# Mutating an antibody Fv against an ArsR/SmtB family regulator

The surface covered by the binder was largely helical, with a hydrophobic patch bordered by an arginine and several glutamates. It belonged to a metalloregulator ArsR/SmtB family transcription factor from Actinomycetota.

Target sequence: MAQALKLSKSPKELTSLAEQYKALGDETRLRLMMAVSSSEGSEACVCELTPETGLAQSTVSHHLKLLVDSGLLSRTQRGKWAYYALTAAAKKLLK

Starting Fv: VH: EVQLVESGAEVKKPGSSVKVSCKASGDNFRRWYISWVRQAPGQGLEWMGGISIIFRNPNYAQKFQGRVTITADESTSTAYMELSSLRSEDTAVYYCARHPRWGALKRKGGLKDHVWGQGTTVTVSS VL: QSALTQPASVSGSLGQSVTISCTGSSSHNIEKNAVSWYQQHPGKAPNLMIYDSNRSSGVSNRFSGSKSGNTASLTISGLQAEDEADYYCSSAARSRTVVFGGGTKLTVL

Co-folded model of the target and the binder:
Amino acid sequence: MAQALKLSKSPKELTSLAEQYKALGDETRLRLMMAVSSSEGSEACVCELTPETGLAQSTVSHHLKLLVDSGLLSRTQRGKWAYYALTAAAKKLLK
Amino acid sequence: EVQLVESGAEVKKPGSSVKVSCKASGDNFRRWYISWVRQAPGQGLEWMGGISIIFRNPNYAQKFQGRVTITADESTSTAYMELSSLRSEDTAVYYCARHPRWGALKRKGGLKDHVWGQGTTVTVSS
Amino acid sequence: QSALTQPASVSGSLGQSVTISCTGSSSHNIEKNAVSWYQQHPGKAPNLMIYDSNRSSGVSNRFSGSKSGNTASLTISGLQAEDEADYYCSSAARSRTVVFGGGTKLTVL
């Protein structure tokens, strides 16, 4: 249960929160969030995530982009591979 | 301190099924990928399949598709492999192993906690 | 037939070096895959020695792994009696399929 009982949020914060809940409204994306959170250093490479999902890399990348665009993950390019980590917003929302 | 402990040896008749358990000890079981590998007497290692614990997504070698079922139970930190329609050529030692993940070397420490179970002997005879 | 080809046996004298090869096929090229090497003594489970070029925890620096094109190599220097064992290479494809080589029996003379 997110922060529904704490209603001291601005209109912009409510819009962002709504977008984050929409991004989490998918079982695959929830499991990706869990996988990133449970990984060493609380981050994971797309190269680690894709095989575990059983989905094509383009599909996994699409899901990860939705999570990044909603502010739930951050993305860092390290050479050939992108790494994803939970944002502070995601940690607050999912605590 | 990661360990995998498998269930005991089994003697089975052709046509029956066997289910081998693989209990893990150690942190963070949900991030593990468990592989199942068998070895017939005097033969090499043969990958059967594996499962991502957190995605609950088993993957099977084509040879075993339709006869093998791989599952896991997070509450008991246990993976299972069930092989049905047993034949005499299924006589083998069955291992579970924490398999290195694809891309594991892209991060520091990716090789720690790679372990094999002790193996479960399954004998299929009439 | 294994997708990864290893010699059936190799031998070397105490203190010498030996190299075990592992070559992918046209259908399973290993150039871009991580290749693992396992040691197995009789009656024991396999033990991970090398993942790509990295030694597993507790593995002697006498063991080293390398790869060039579609061939991976395990080199064991300073051979000791306890190195006598079966050695398997393994590779994971992008399809998440894992394959093993047929194994190589190392005899220490």

All structures and changes in binding were predicted rather than measured. Binder residues carry HC (heavy chain) or LC (light chain), and unprefixed residues are the target's. Numbering runs sequentially along each chain. Each trial was built on, and compared with, the baseline: the best design so far.

## Trial 1: HC R31L

The first mutation was HC R31L, and predicted binding improved. In CDR-H1, HC Arg31 had formed hydrogen bonds to Ala35 and Ser39 and a salt bridge to Glu52, whereas leucine lay against Met34 and Ser38. The binder shifted, losing some hydrogen bonds but linking HC Ser52 to Glu52 and HC Arg56 to Glu27. This new seating may explain the gain. The variant became the baseline.

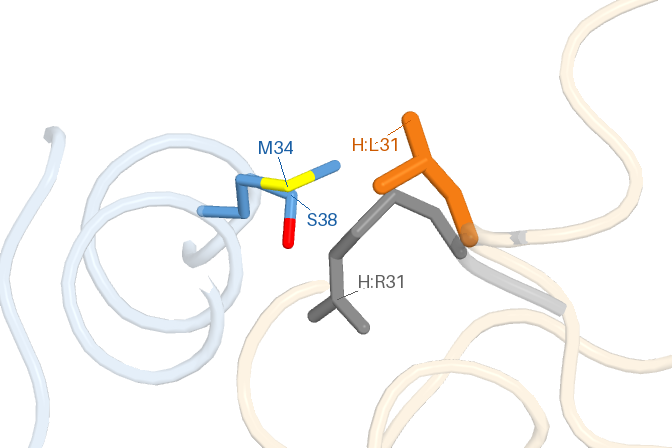
HC R31L beside Met34 and Ser38, with the old side chain gray, the new one orange and target residues blue. Each close-up shows one of several predicted models, with close polar atoms joined by dashes; the discussion ignores those that don't recur across predictions.

## Trial 2: HC S52K, R101Y and G103Q

When HC S52K, R101Y and G103Q entered the binder, predicted affinity fell sharply. HC Ser52 and HC Arg101 had both engaged Glu52, while HC Gly103 grazed Glu48. The variant could not be placed reliably, so disruption around Glu52 was only a plausible cause.

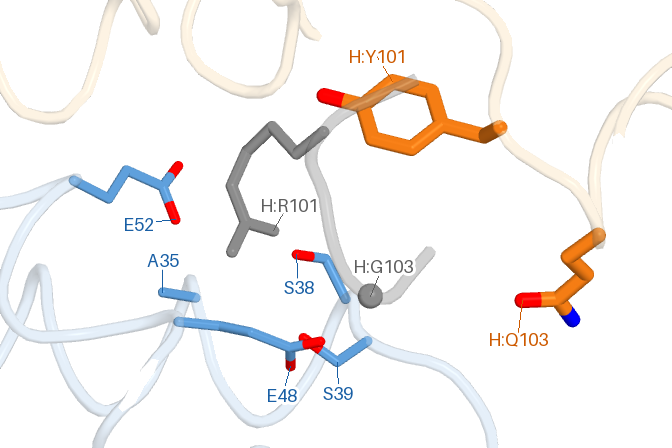
HC R101Y and G103Q with Ala35, Ser38, Glu48 and Glu52.

## Trial 3: HC W102R

Per the model, HC W102R probably left affinity unaltered. In CDR-H3, HC Trp102 had rested against Glu48 and hydrogen-bonded to it. Arginine kept the packing and bonded through its backbone, suggesting that the indole was dispensable. The baseline retained tryptophan.

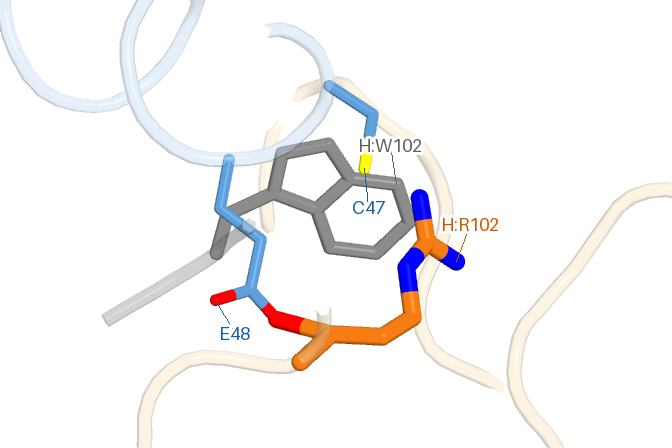
HC W102R with Cys47 and Glu48.

## Trial 4: HC I53E, HC A104L and LC R94W

The variant with HC I53E, HC A104L and LC R94W was predicted to bind far less tightly than the baseline. Both HC positions lost only marginal contacts. LC Trp94 kept Cys47 and reached Trp81, but gave up the arginine's salt bridge to Glu48, and HC Arg56 lost its bridge to Glu27. Added packing may have been poor compensation for these charge pairs.

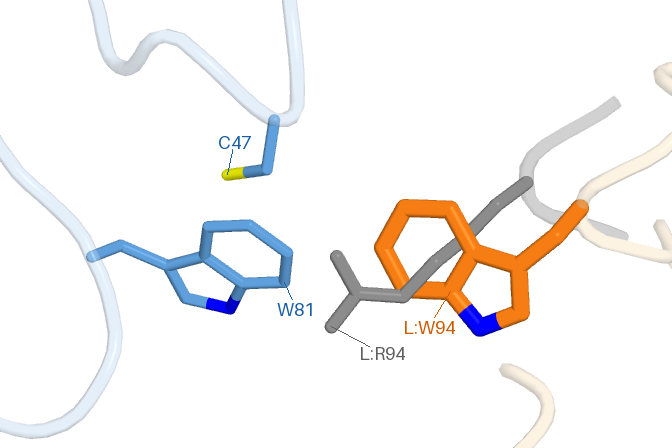
LC R94W with Cys47 and Trp81.

## Trial 5: HC I54E, R56E and W102Y

Introduced into the baseline, HC I54E, R56E and W102Y produced a large computed loss in binding. HC Ile54 had covered Met34 and Ala35, HC Arg56 had paired with Glu27, and HC Trp102 had met Glu48. No dependable structure emerged, but carboxylates would be expected to suit neither the hydrophobic patch nor Glu27.

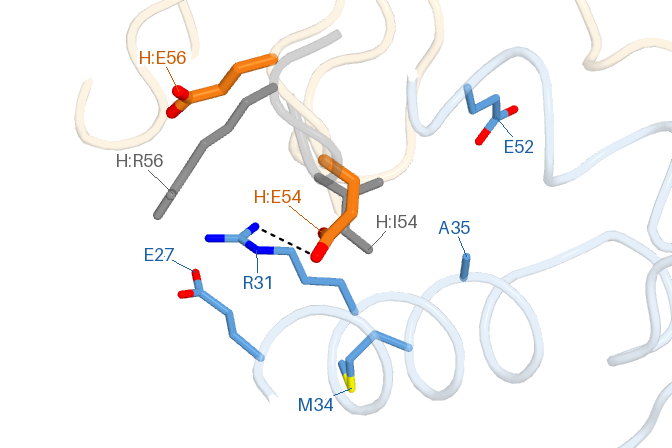
HC I54E and R56E with Glu27, Arg31, Met34 and Ala35.

## Trial 6: HC I54L and R107G

For HC I54L and R107G, the prediction was likely better binding. In CDR-H2, HC Leu54 preserved isoleucine's contacts and added packing against Arg31, while HC Gly107 gave up the arginine's contact with Glu40. HC Arg101 also lost its packing against Ala35. Leucine's branching may have fitted the helix better, although neither mutation was tested alone. Both were carried forward.

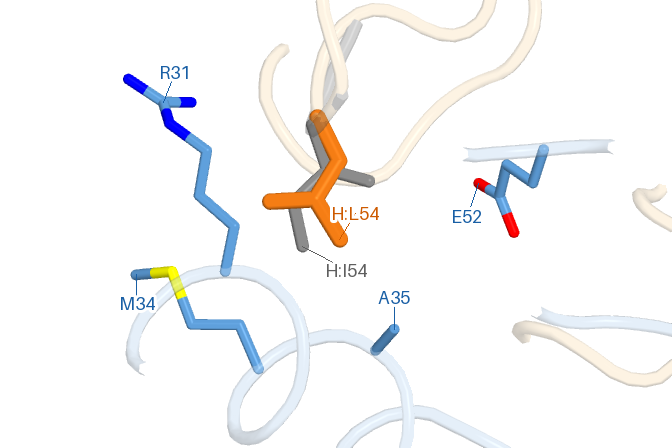
HC I54L with Arg31, Met34 and Ala35.

## Trial 7: HC W32Y and G107S

The next mutations were HC W32Y and G107S, and predicted binding held. Neither aromatic residue at HC position 32 made lasting contact with the target, and HC Ser107 only brushed Glu40, consistent with peripheral roles. The baseline stayed unchanged.

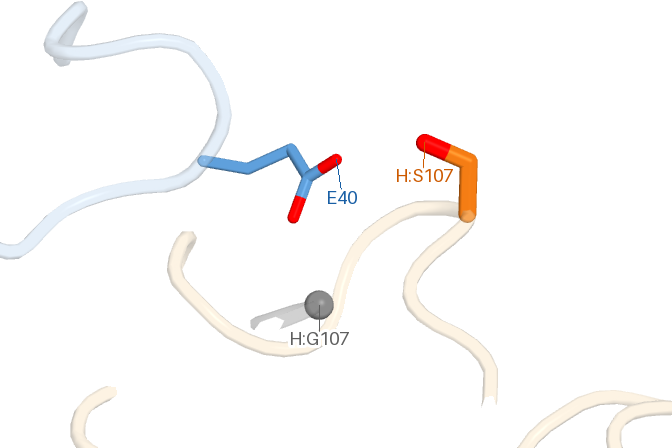
HC G107S with Glu40.

## Trial 8: HC L105R

When HC L105R was put into the binder, computed affinity stayed about level. Leucine had leaned on Ser38, whereas arginine merely skimmed Glu48 without forming a salt bridge. The exchange apparently mattered little and was not kept.

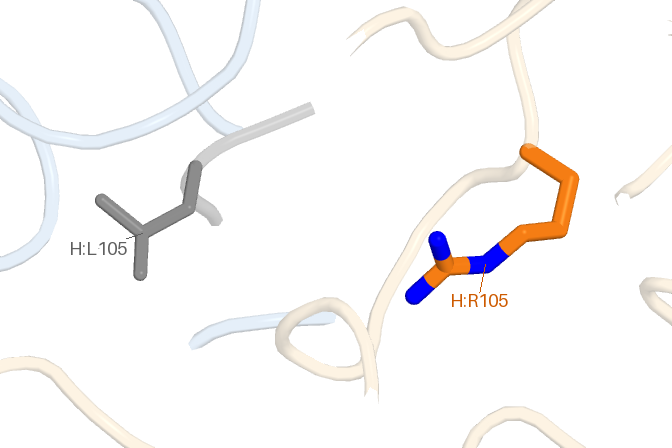
HC L105R, with no target residue close enough to be drawn.

## Trial 9: HC Y33E, L105R and G107S

According to the model, HC Y33E, L105R and G107S probably boosted affinity. HC position 33 stayed off the target, HC Arg105 lost leucine's contact with Ser38, and HC Ser107 grazed Glu40. The gain may have been indirect, since HC Arg101 gained packing against Ala35 and hydrogen bonds to Ser38 and the Ala35 backbone. Only HC Y33E was previously untried, but it may have needed its partners. All three entered the baseline.

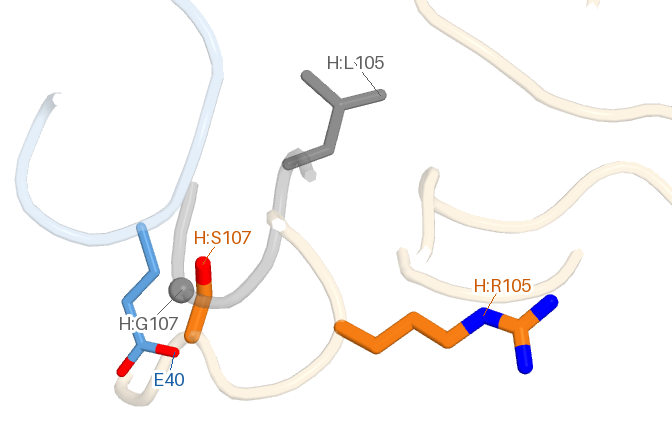
HC L105R and G107S with Glu40.

## Trial 10: HC L54R and R101L

The modelled complex with HC L54R and R101L was much weaker than the baseline's. It had no trustworthy geometry, but leucine could not reproduce the hydrogen bonds of HC Arg101 or its salt bridge to Glu52. HC Arg54 also put positive charge at a position that had touched Arg31. Either change could have been responsible.

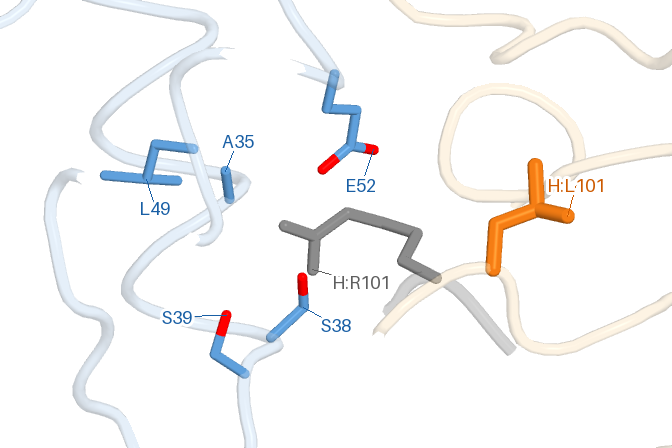
HC R101L with Ala35, Ser38, Ser39 and Glu52.

## Trial 11: HC R56D, HC N57L and LC R96V

Added to the baseline, HC R56D, HC N57L and LC R96V caused a steep loss in predicted binding. They removed, respectively, the partner of Glu27, an amide bonded to the backbone of Pro51 and Glu52, and a long side chain lying across those same two residues. With the variant's placement uncertain, the cost could not be divided among them.

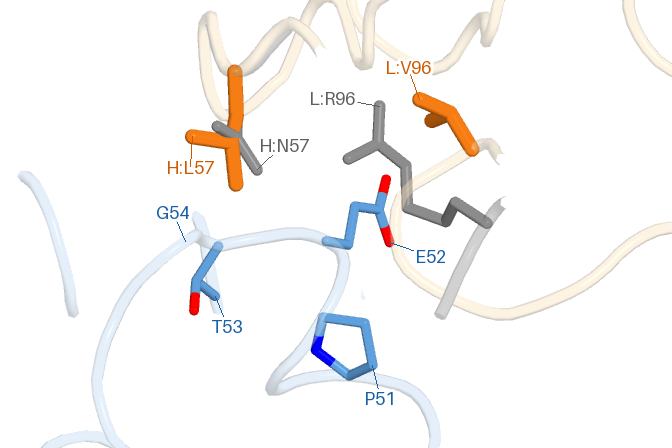
HC N57L and LC R96V with Pro51, Glu52 and Thr53.

## Trial 12: HC L31F, S52G and R101G

For HC L31F, S52G and R101G, the forecast was much worse binding. HC Phe31 touched Met34 as well as Ser38, but neither glycine held the target. The binder shifted, and framework residue HC Glu74 lost its salt bridge to Arg31. Removing two partners of Glu52 probably outweighed the added packing.

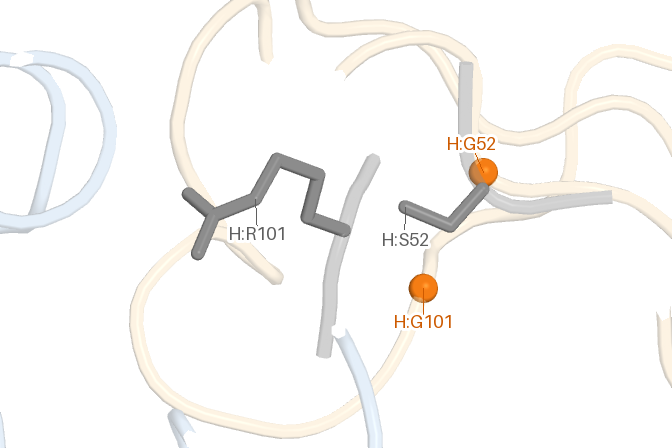
HC R101G and S52G, with no target residue near enough to show.

## Trial 13: HC L54F, HC S107N and LC R96H

This trial combined HC L54F, HC S107N and LC R96H, and predicted binding worsened greatly. No reliable arrangement was found. Phenylalanine may have been too bulky for the site of HC Leu54, or histidine too short to replace LC Arg96 against Pro51 and Glu52. HC Ser107 had little contact to lose.

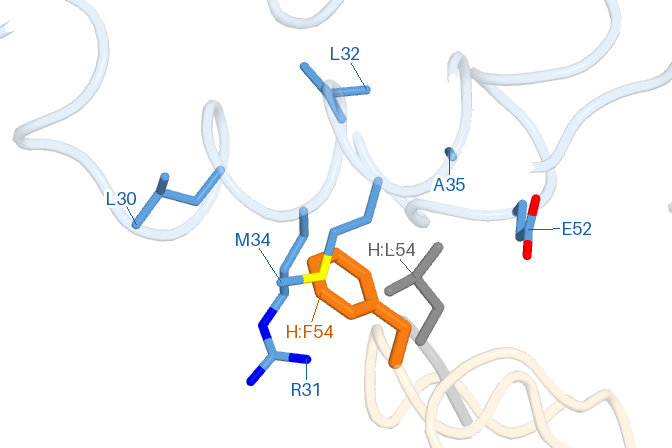
HC L54F with Arg31, Met34 and Ala35.

## Trial 14: HC F55E

When HC F55E was introduced alone, predicted affinity dropped steeply. The ring of HC Phe55 had nestled among Arg31, Leu32, Ala35, Glu52 and Thr53. The variant had no convincing binding mode, but glutamate presumably sacrificed that broad packing while bringing negative charge near Glu52.

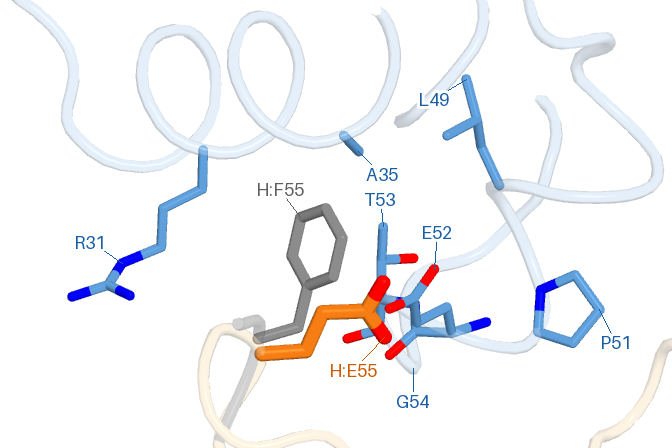
HC F55E with Arg31, Ala35, Glu52 and Thr53.

## Trial 15: HC S52R and R101K

Per the model, HC S52R and R101K probably lowered affinity by a wide margin. HC Arg52 replaced serine's hydrogen bond to Glu52 with a salt bridge, but HC Lys101 kept none of arginine's contacts, and HC Gly103 lost its backbone bond to Glu40. Positive charge alone seemed unable to replace a guanidinium group, which can donate several hydrogen bonds in one plane.

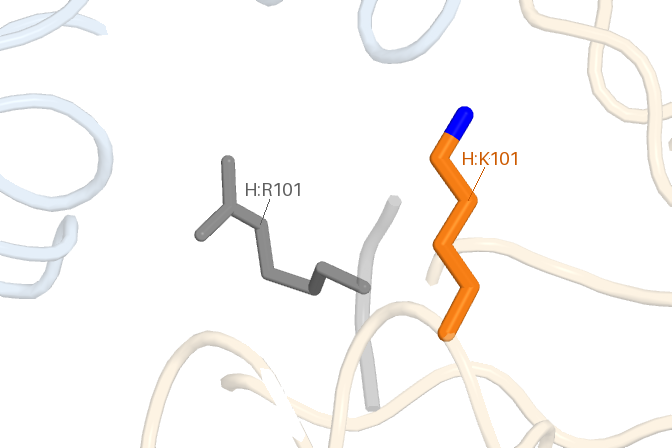
HC R101K, with no target residue within drawing range.

## Trial 16: HC L54E and S107K

The variant with HC L54E and S107K was computed to bind much less tightly than the baseline. In a shifted complex, HC Glu54 formed a salt bridge with Arg31, and the HC Lys107 backbone bonded to Glu40. However, leucine's packing against Met34 and Ala35 disappeared, and the new polar contacts probably could not repay that loss.

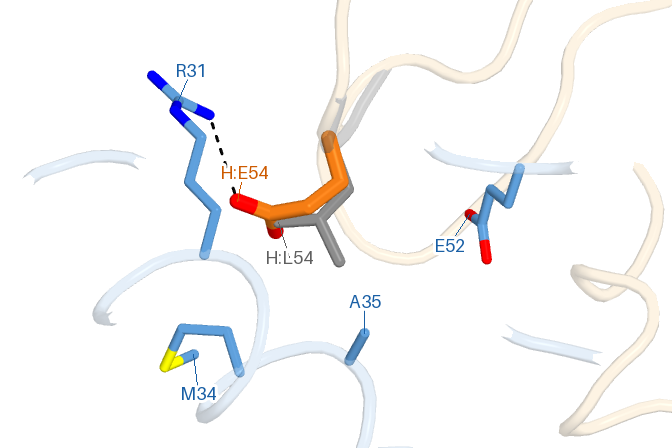
HC L54E with Arg31, Met34 and Ala35.

## Trial 17: HC L31Y and F55Y

Placed in the baseline, HC L31Y and F55Y produced a large predicted loss in binding. The variant's structure was uncertain. An added hydroxyl may have fitted poorly in the enclosed site of HC Phe55, though replacing HC Leu31 with a large ring beside Ser38 could also have contributed.

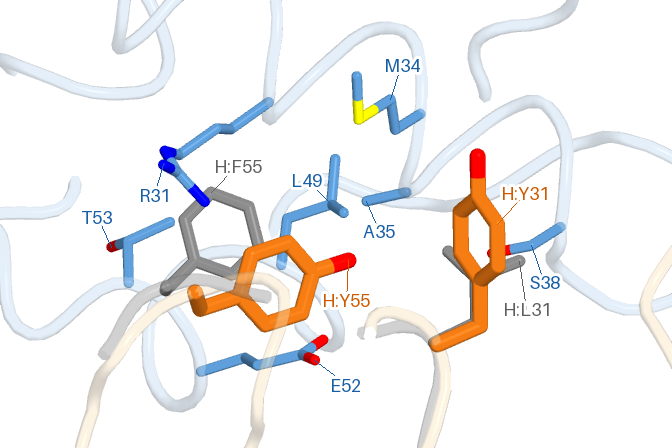
HC F55Y and L31Y with Arg31, Met34, Ala35, Ser38 and Thr53.

## The final design

The best design came from trial 9 and carried HC R31L, Y33E, I54L, L105R and R107S relative to the start. It was predicted to bind far better than the starting Fv, through a confidently modelled interface.

Final Fv: VH: EVQLVESGAEVKKPGSSVKVSCKASGDNFRLWEISWVRQAPGQGLEWMGGISILFRNPNYAQKFQGRVTITADESTSTAYMELSSLRSEDTAVYYCARHPRWGARKSKGGLKDHVWGQGTTVTVSS VL: QSALTQPASVSGSLGQSVTISCTGSSSHNIEKNAVSWYQQHPGKAPNLMIYDSNRSSGVSNRFSGSKSGNTASLTISGLQAEDEADYYCSSAARSRTVVFGGGTKLTVL

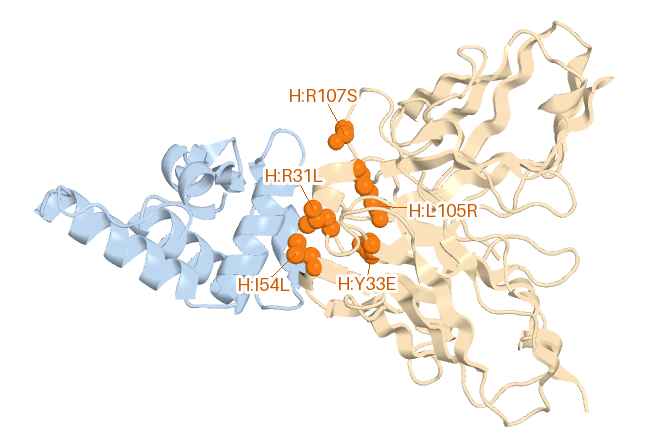
The final complex, with the target pale blue, the binder pale orange and side chains that differ from the start as orange spheres.

## What this target wants from a binder

The predictions favored a hydrophobic CDR-H2 tip against the helix from Arg31 to Ala35, with leucine at HC position 54 and phenylalanine at HC position 55. Nearby, HC Leu31 was preferred to arginine. They also favored a polar network around Glu52, comprising the small hydroxyl side chain of HC Ser52, the amide of HC Asn57 and the guanidinium of HC Arg101, with LC Arg96 packed alongside. At the edge, HC Arg56 and HC Glu74 complemented Glu27 and Arg31.

HC positions 32, 102, 105 and 107 tolerated some change. The predictions argued against charge or extra bulk at HC positions 54 and 55, acidic residues at HC position 56, and replacement of HC Arg101, even by lysine. Apart from HC F55E, these warnings rested on combined mutations and remained inferences.